# Side-chain replacements in an antibody Fv against vitellogenin-1

The target is vitellogenin-1 (vit-1) from Caenorhabditis elegans.

Target sequence: SVCKVQKNQIRTFDDVLYNTPLTTCYSLIAKDCSEEPTFAVLSKKTEKNSEEMIIKVIRGEQEIVAQLQNEEIRVKVDGKKILSEDYSAHQIERLGESDIVIELPEGEVRFDGYTIKTQLPSYSRKNQLCGLCGNNDDESTNEFYTSDNTETKDIEEFHRSYLLKNEECE

Starting Fv, numbered sequentially along each chain: VH: EVQLVQSGAEVKKPGSSVKVSCKASGGTFSNYAISWVRQAPGQGLEWMGVIIPMFGTANYAQKFQGRVTITADESTSTAYMELSSLRSEDTAVYYCARGKYRGSYFDYWGQGTLVTVSS VL: NFMLTQPHSVSESPGKTVTISCTRSSGSIASYYVQWYQQRPGSAPTTVIYEDNQRPSGVPDRFSGSIDSSSNSASLTISGLKTEDEADYYCQSYDSSTHWVVFGGGTKLTVL

Predicted structure:
């Protein structure tokens, strides 16, 4: 299953398409919400009216931040800038000048500055997925679960529940 | 405005435990790194450990492994540091500090909590 | 695990320039960012340099940071010294493989 984020839209793991109000605050895109989380994927806009994004991937004890700068993807792992020749030591692949793949425990994230594609096995429902990409339960019904696991049909309530708002963003 | 407000000073006996709180205001802290740093009287800064609240897993300095527990409660935006089996050498000011990610500089510091361990 | 070594104390006259060194015992100083903190008596530390050579908003431009890979050290330079610069200064670095943060031992700056 693939969740795609681009152009202010999200297509969930369950093939539900909706508009996303991504802001300059991080939002939780997808996370292993089991009792022992193994990954989280977050994203924010670089600027309020931009389609360009910054991605943060938390993978085990590592934090990977990537963004497009001057037509080149720049990657930091735990705050250290790493060069493309060192990507493989961090389970990151360069697919093109501005394309990378970040491995997850049971999947991958592809990012080019404008599109985030999170790919997970269809059976990873046992990992109890949460976030704006949905729970990957093979149902295409419009049932959204907020961060407190409450069912809602209000897309704005759903989006707000995964927004990490603070004074440094809007 | 982001602030980190810590619990008040404590006086403890050797062998007991202390739990210091650090409440963030002015926004969420769930995807930020919250570190605990202590400073004994007349001494330098000593890092104890870190947590990213939304991930829940803490990393500890080797010296404190087994004696310190760092936790976070996302619903109250509060981090906690508990230090057990206290000794007189644990007398120090304990700070919490926030970074945007692991390895970043600490952009906000709590006011510090004095813990005095005396018999 | 590694250590960061700083001089115990430095002193200099108002208006002059001082440099505080921070030497890393193992691994390359250039592989991870170095931060510098200022601490006045009775106060929490504050950041004066981050990511080797960047200043937070509100820190005067007379504070600067640098990295010297050949000596495996970082330096904090304070020009145009003022009496309010009298404080303890700590460097800090990081190791991503262990997630350990290491502080230098601290340097007391006296402005005579």
């Amino acid at each position: 299953s693939v969740c795609k984020v681009q152009k202010n839209q999200i297509r969930t793991f369950d093939d539900v398409l909706y508009n996303t109000p991504l802001t300059t605050c991080y939002s939780l895109i997808a996370k292993d919400c089991s009792e022992e989380p193994t990954f989280a994927v977050l994203s924010k806009k670089t600027e309020k009216n931009s389609e360009e994004m910054i991605i943060k991937v938390i993978r085990g004890e590592q934090e990977i931040v990537a963004q497009l700068q001057n037509e080149e993807i720049r990657v930091k792992v735990d705050g250290k800038k790493i060069l493309s020749e060192d990507y493989s030591a961090h389970q990151i692949e360069r697919l093109g000048e501005s394309d990378i793949v970040i491995e997850l425990p049971e999947g991958e994230v592809r990012f080019d500055g404008y599109t985030i594609k999170t790919q997970l096995p269809s059976y990873s429902r046992k990992n109890q997925l949460c976030g704006l990409c949905g729970n990957n339960d093979d149902e295409s019904t419009n049932e959204f679960y907020t961060s407190d696991n409450t069912e809602t049909k209000d897309i704005e309530e759903f989006h707000r529940s995964y927004l990490l708002k603070n004074e440094e963003c809007e | 405005e982001v602030q980190l407000v810590q619990s008040g000073a404590e006086v403890k006996k050797p062998g007991s435990s202390v739990k210091v709180s650090c409440k963030a205001s002015g926004g969420t802290f769930s995807n930020y790194a919250i570190s605990w740093v202590r400073q004994a009287p007349g001494q330098g800064l000593e890092w104890m450990g870190v947590i990213i609240p939304m991930f829940g897993t803490a990393n500890y300095a080797q010296k404190f492994q087994g004696r310190v527990t760092i936790t976070a409660d996302e619903s109250t935006s509060t981090a906690y540091m508990e230090l057990s089996s206290l000794r007189s050498e644990d007398t120090a000011v304990y700070y919490c500090a926030r970074g945007k990610y692991r390895g970043s500089y600490f952009d906000y510091w709590g006011q510090g909590t004095l813990v005095t361990v005396s018999s | 695990n590694f250590m960061l070594t700083q001089p115990h104390s430095v002193s200099e006259s108002p208006g002059k320039t001082v440099t505080i060194s921070c030497t890393r015992s193992s691994g390359s100083i250039a592989s991870y960012y170095v931060q510098w903190y200022q601490q006045r008596p009775g106060s929490a530390p504050t950041t004066v340099i981050y990511e080797d050579n960047q200043r937070p908003s509100g820190v005067p431009d007379r504070f600067s940071g640098s990295i010297d890979s050949s000596s495996n050290s970082a330096s904090l330079t304070i020009s145009g010294l003022k009496t309010e610069d009298e404080a303890d200064y700590y460097c800090q670095s990081y190791d991503s493989s262990t997630h350990w943060v290491v502080f230098g031992g601290g340097t007391k700056l006296t402005v005579l």

Nothing here has been measured; every structure and outcome is a computed prediction.

## Variant 1: VH Ser30Asp + VH Met54Ile

In your opinion, does this pair push the predicted affinity up or down?

Result: Neither direction, it seems. The starting Fv has no reliably modelled position on the target, and this variant fares just as poorly, leaving no dependable contacts to interpret. An added negative charge in CDR-H1 and a branched side chain in CDR-H2 are not enough to settle it. The starting Fv remains the working design.

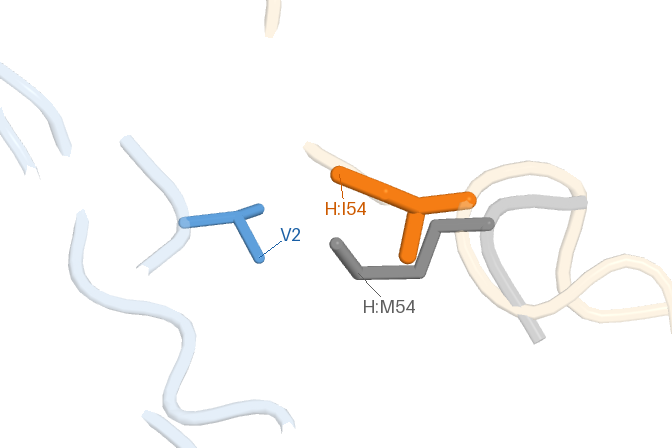
VH Met54Ile near target Val2, with the earlier binder overlaid on the new pose, the old side chain gray, the new one orange and the target blue. These views use one predicted model apiece and draw its polar contacts as dashes; only those that persist from model to model count as bonds in the text.

## Variant 2: VH Asn31Thr + VH Met54Ile

Suppose these replacements are introduced into CDR-H1 and CDR-H2. What happens to predicted binding?

Result: Probably little change at all. VH 31 trades one small, neutral polar side chain for another, and VH 54 stays hydrophobic. The Fv still finds no convincing placement, and neither replacement is kept.

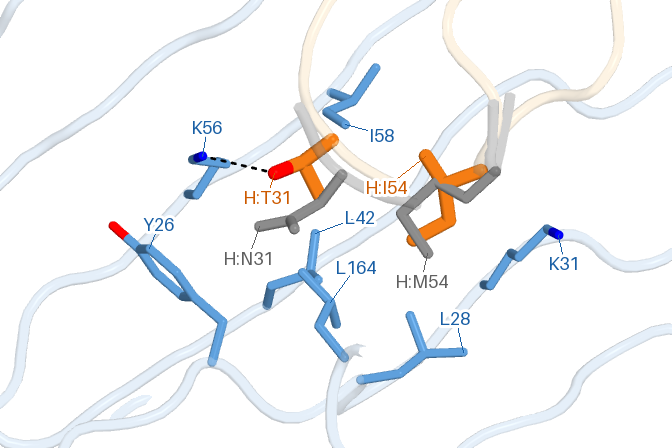
VH Asn31Thr + VH Met54Ile with target Tyr26, Leu28, Lys31, Leu42, Lys56, Ile58 and Leu164.

## Variant 3: VH Met54Ile + VH Ser104Tyr

What does this combination do to the modelled strength of the complex?

Result: Nothing notable. Tyrosine offers CDR-H3 much more surface than serine, but the predicted complex is as uncertain as before. The working design is still the starting Fv.

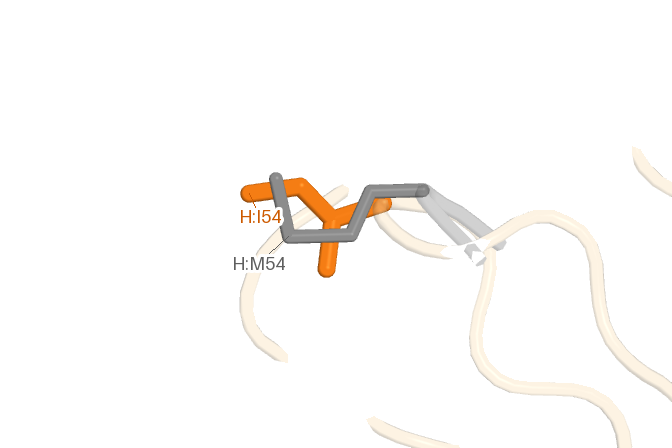
VH Met54Ile, with the earlier binder overlaid on the new pose.

## Variant 4: VH Thr57Lys + VL Tyr32Asn

Does this pair favor predicted binding or disfavor it?

Result: It favors it greatly, and this becomes the working design. The Fv now takes up a defined position on the target. VH Met54 rests against target Leu42 and hydrogen bonds through its backbone to target Lys31, while VH Lys100 forms a salt bridge with target Glu168.

The new residues themselves make little contact. VH Lys57 in CDR-H2 only grazes target Pro37, and VL Asn32 in CDR-L1 just reaches target Lys80. Such light contacts do not explain the gain, and this variant alone cannot divide the credit.

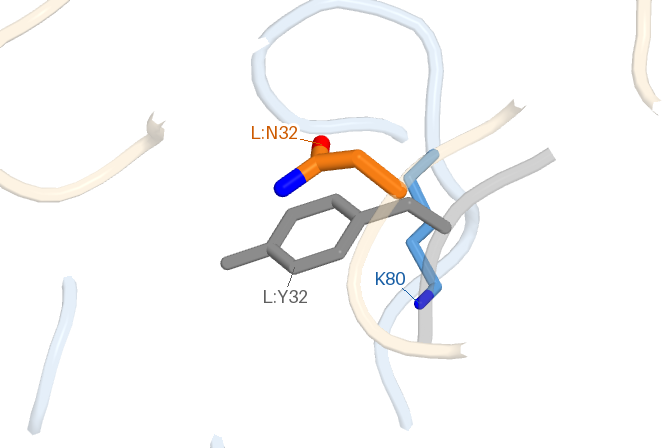
VL Tyr32Asn beside target Lys80.

## Variant 5: VH Met54Ile + VH Lys57Arg + VL Asn32Tyr

With these replacements, is the Fv predicted to bind better or worse than the working design?

Result: Far worse. The Fv loses its defined position, so the contacts that VH Met54 makes with target Lys31 and Leu42 have no reliable counterpart. Arginine preserves the positive charge at VH 57, which suggests that this charge alone cannot hold the arrangement together. All three replacements are dropped.

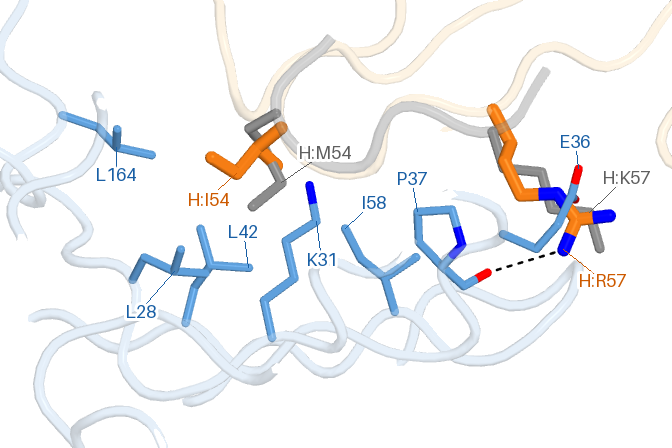
VH Met54Ile + VH Lys57Arg with target Leu28, Lys31, Glu36, Pro37 and Leu42.

## Variant 6: VH Met54Ile + VH Lys57Thr + VH Lys100Arg

Should this variant be considered a downgrade from the working design?

Result: Yes, a large predicted downgrade, and it is set aside. In the working design, VH Lys100 in CDR-H3 pairs with target Glu168. Arginine could do likewise in principle, but the variant has no trustworthy placement in which to check. VL Asn32 is still present, so it does not guarantee a defined complex. Which replacement does the damage is unresolved.

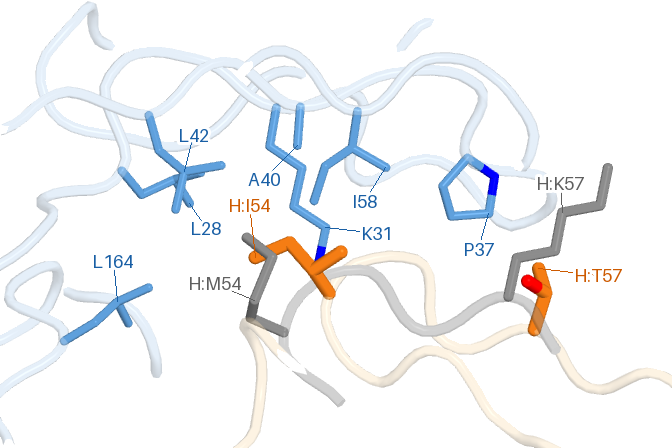
VH Met54Ile + VH Lys57Thr with target Leu28, Lys31, Pro37, Ala40 and Leu42.

## Variant 7: VH Met54Ile + VL Asn32Tyr

Would you expect these two replacements to move the computed affinity up or down?

Result: Down, by a long way, and the working design stands. Even with VH Lys57 retained, the Fv cannot be placed with confidence. Either isoleucine disturbs the packing at target Leu42, or the bulky tyrosine is poorly accommodated where asparagine brushes target Lys80, or both; this comparison cannot separate those possibilities.

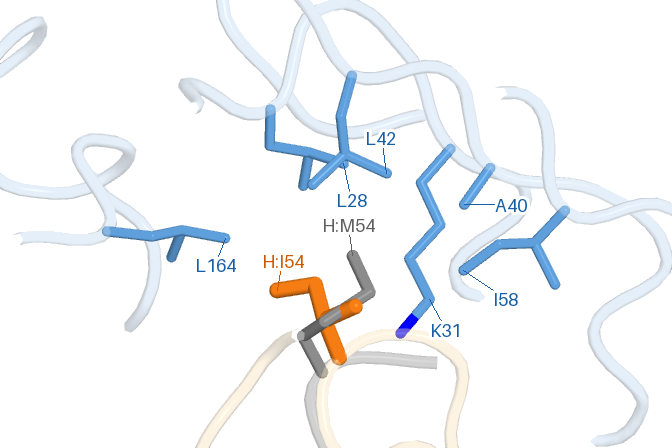
VH Met54Ile among target Leu28, Lys31, Ala40, Leu42, Ile58 and Leu164.

## Variant 8: VH Met54Phe + VH Lys57Thr + VL Asn32Tyr

Suppose the working design receives these three replacements. What becomes of its binding?

Result: It is predicted to weaken sharply, and nothing is carried forward. This sequence amounts to the starting Fv with phenylalanine at VH 54, and like the start it has no settled position. An aromatic ring there apparently cannot make up for undoing the pair from variant 4.

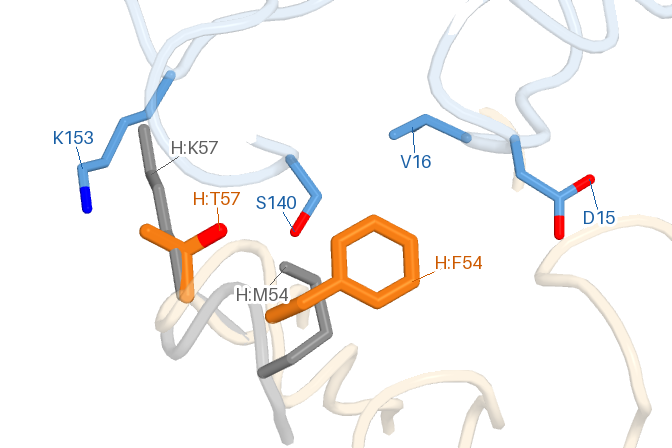
VH Met54Phe + VH Lys57Thr with target Asp15, Val16, Ser140 and Lys153, the earlier binder overlaid on the new pose.

## Variant 9: VH Thr28Pro

What does this CDR-H1 replacement do to the predicted strength of the complex?

Result: Nothing of note. VH Thr28 hydrogen bonds to the backbone of target Lys165, whereas proline, having no hydroxyl, lies against target Asn166 and Glu168. Nearby, VH Val2 loses contact with target Glu167, and VH Tyr32 loses its hydrogen bond and packing with target Asn166. The gains and losses seem to cancel, and the working design keeps threonine.

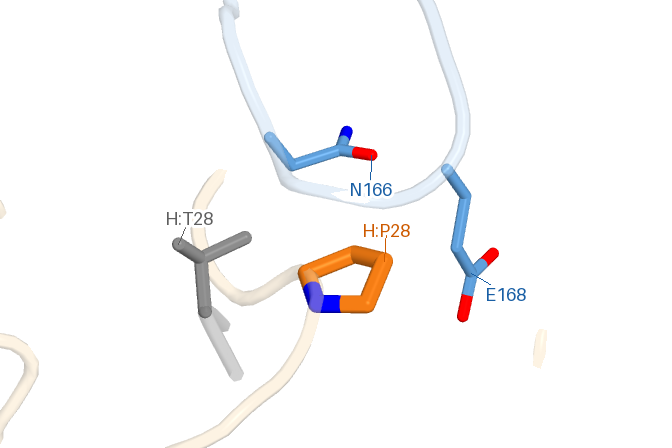
VH Thr28Pro with target Asn166 and Glu168, the earlier binder overlaid on the new pose.

## Variant 10: VH Asn31Asp + VH Gly99Ser

Is binding favored or disfavored by this pair in the model?

Result: Strongly favored, and both replacements enter the working design. VH Asp31 keeps asparagine's packing against target Leu164 and adds a salt bridge to target Lys56. Aspartate is almost the same shape as asparagine, so it can supply a complementary charge without needing more room.

The surroundings adjust as well. VH Thr28 moves its hydrogen bond from the target Lys165 backbone to target Asn166, VH Ser30 meets target Leu164, and VH Tyr101 meets target Glu63. VH Val2 leaves target Glu167, and VH Tyr32 gives up its hydrogen bond to target Asn166.

The salt bridge is the most plausible source of the gain. However, although VH 99 makes no lasting target contact as either residue, serine could help indirectly by restraining CDR-H3.

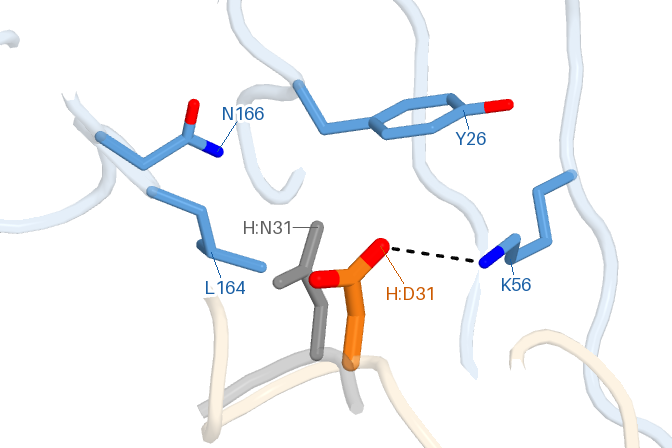
VH Asn31Asp with target Tyr26, Lys56, Leu164 and Asn166.

## Variant 11: VL Asn32Thr + VL Tyr33His

Do these CDR-L1 replacements leave predicted binding better or worse than in the working design?

Result: Worse, so neither is kept. The local contacts hardly explain it: VL Thr32 skims target Lys80 as asparagine does, and VL His33 lies against that lysine as tyrosine does.

The losses appear farther away. VH Ser30 parts from target Leu164, VH Asn59 parts from target Glu61, and the backbone hydrogen bond between VH Gly103 and target Asp78 disappears. VH Tyr32 does gain a hydrogen bond to target Glu168. Perhaps the smaller ring or the branched threonine shifts how the whole Fv sits.

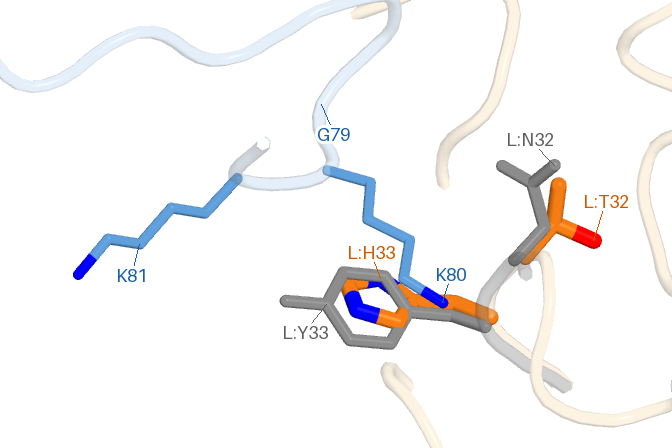
VL Asn32Thr + VL Tyr33His beside target Gly79, Lys80 and Lys81.

## Variant 12: VH Lys57Ile + VH Ala58Pro

Does this CDR-H2 variant count as a downgrade from the working design?

Result: No, the prediction is essentially a lateral move, and the working design is unchanged. VH Lys57 only brushes target Glu36 and Pro37, while isoleucine settles against the proline ring. VH 58 has no persistent target contact before or after.

Elsewhere, VH Arg102 gains packing with target Glu63 but loses its hydrogen bond to the target Gly60 backbone. The backbone of VH Phe55 lets go of target Lys31, and VH Asn59 leaves target Glu61. The new packing may offset these losses, and a positive charge at VH 57 appears dispensable here.

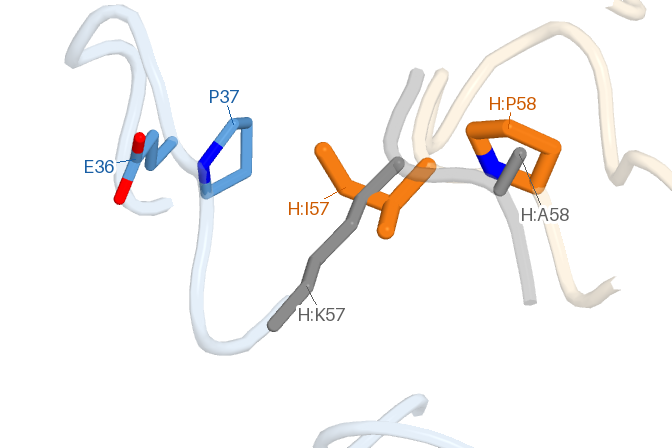
VH Lys57Ile + VH Ala58Pro with target Glu36 and Pro37.

## Variant 13: VH Asp31Asn + VH Met54Ile + VH Ser99Gly

Which way do you think these replacements push the predicted affinity?

Result: Down, and they are not adopted. VH Asn31 still touches target Leu164, and its backbone hydrogen bonds to target Lys56, but the salt bridge is gone. Also lost are the contacts of VH Thr28 with target Asn166, VH Phe55 with target Ala40 and VL His99 with target Gln62, while VH Tyr32 gains a hydrogen bond to target Glu168.

VH Ile54 keeps methionine's contacts and also reaches target Leu28 and Leu164, so undoing the pair from variant 10 is the likelier cause of the decline.

This sequence differs from variant 7 only in having asparagine for tyrosine at VL 32, yet it holds a defined position. That points to VL Tyr32 as the obstacle in variant 7.

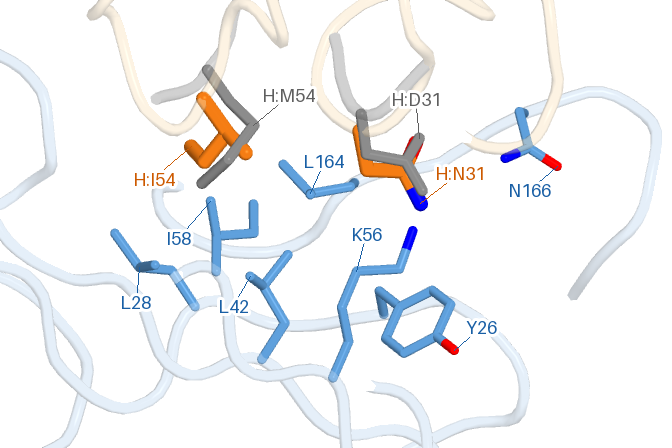
VH Asp31Asn + VH Met54Ile with target Tyr26, Leu28, Leu42, Lys56 and Leu164.

## Variant 14: VH Thr28Pro + VH Met54Ile + VH Ala58Pro

Suppose these three are introduced together. What happens to binding?

Result: It is predicted to improve, and this becomes the working design. VH Pro28 exchanges threonine's hydrogen bond to target Asn166 for packing against target Asn166 and Glu168. VH Ile54 retains the backbone hydrogen bond to target Lys31 and the contact with target Leu42, and adds target Leu28. VH Pro58, like alanine, has no steady partner. VH Asp31 gains contact with target Tyr26, while VH Phe55 loses target Ala40.

Branched isoleucine may fit the leucine patch better than flexible methionine, and the prolines may stiffen their loops. VH Thr28Pro alone makes little difference in variant 9, but no replacement is isolated in the present background, so the credit belongs to the combination.

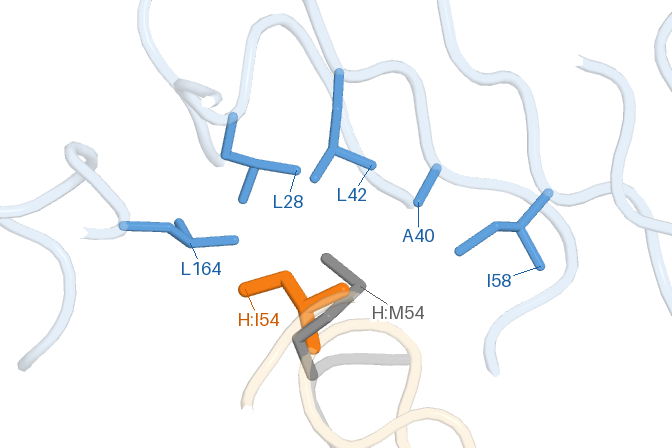
VH Met54Ile among target Leu28, Ala40, Leu42, Ile58 and Leu164.

## The resulting design

Variant 14 is the best overall, with a confidently modelled interface and far better predicted binding than the start. It carries VH Thr28Pro + VH Asn31Asp + VH Met54Ile + VH Thr57Lys + VH Ala58Pro + VH Gly99Ser + VL Tyr32Asn.

Final sequence: VH: EVQLVQSGAEVKKPGSSVKVSCKASGGPFSDYAISWVRQAPGQGLEWMGVIIPIFGKPNYAQKFQGRVTITADESTSTAYMELSSLRSEDTAVYYCARSKYRGSYFDYWGQGTLVTVSS VL: NFMLTQPHSVSESPGKTVTISCTRSSGSIASNYVQWYQQRPGSAPTTVIYEDNQRPSGVPDRFSGSIDSSSNSASLTISGLKTEDEADYYCQSYDSSTHWVVFGGGTKLTVL

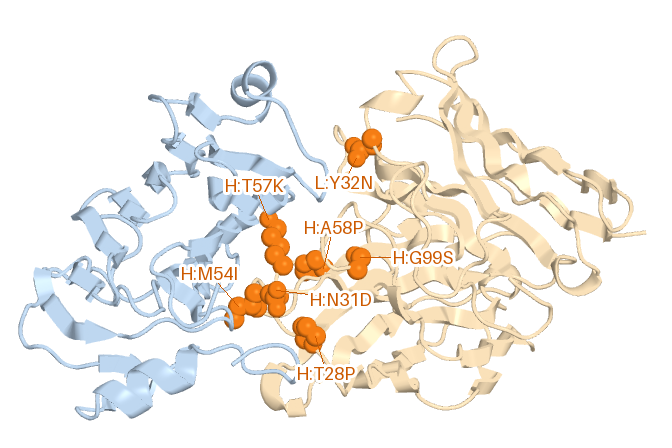
The whole final complex, with the target pale blue, the binder pale orange and the side chains that differ from the start as orange spheres.

## What this target wants from a binder

In CDR-H1, the predictions favor a short acidic side chain at VH 31, pairing with target Lys56 and lying against target Tyr26 and Leu164. In CDR-H2 they favor hydrophobic residues: VH Ile54 on target Leu28 and Leu42, VH Ile52 on target Ile58, and VH Phe55 across target Pro37 to Phe39, Ile58 and Gly60. The backbone of this loop holds target Lys31.

CDR-H3 and VL carry the rest of the modelled interface, largely through residues that are never varied here. The ring of VH Tyr101 covers target Glu63, Val65, Lys76 and Gly79. VH Arg102, VH Gly103, VL Tyr94 and VL His99 engage the acidic surface around target Glu61 and Asp78, while VL Tyr33 and the CDR-L1 backbone meet target Lys80.

The predictions also favor the small, polar asparagine at VL 32, despite its slight contact. VH 57 seems more tolerant, and VH Pro28, Pro58 and Ser99 are supported only as parts of combinations. The changes to avoid, on these predictions, are restoring tyrosine at VL 32, combining VL Thr32 with VL His33, and giving up VH Asp31 together with VH Ser99.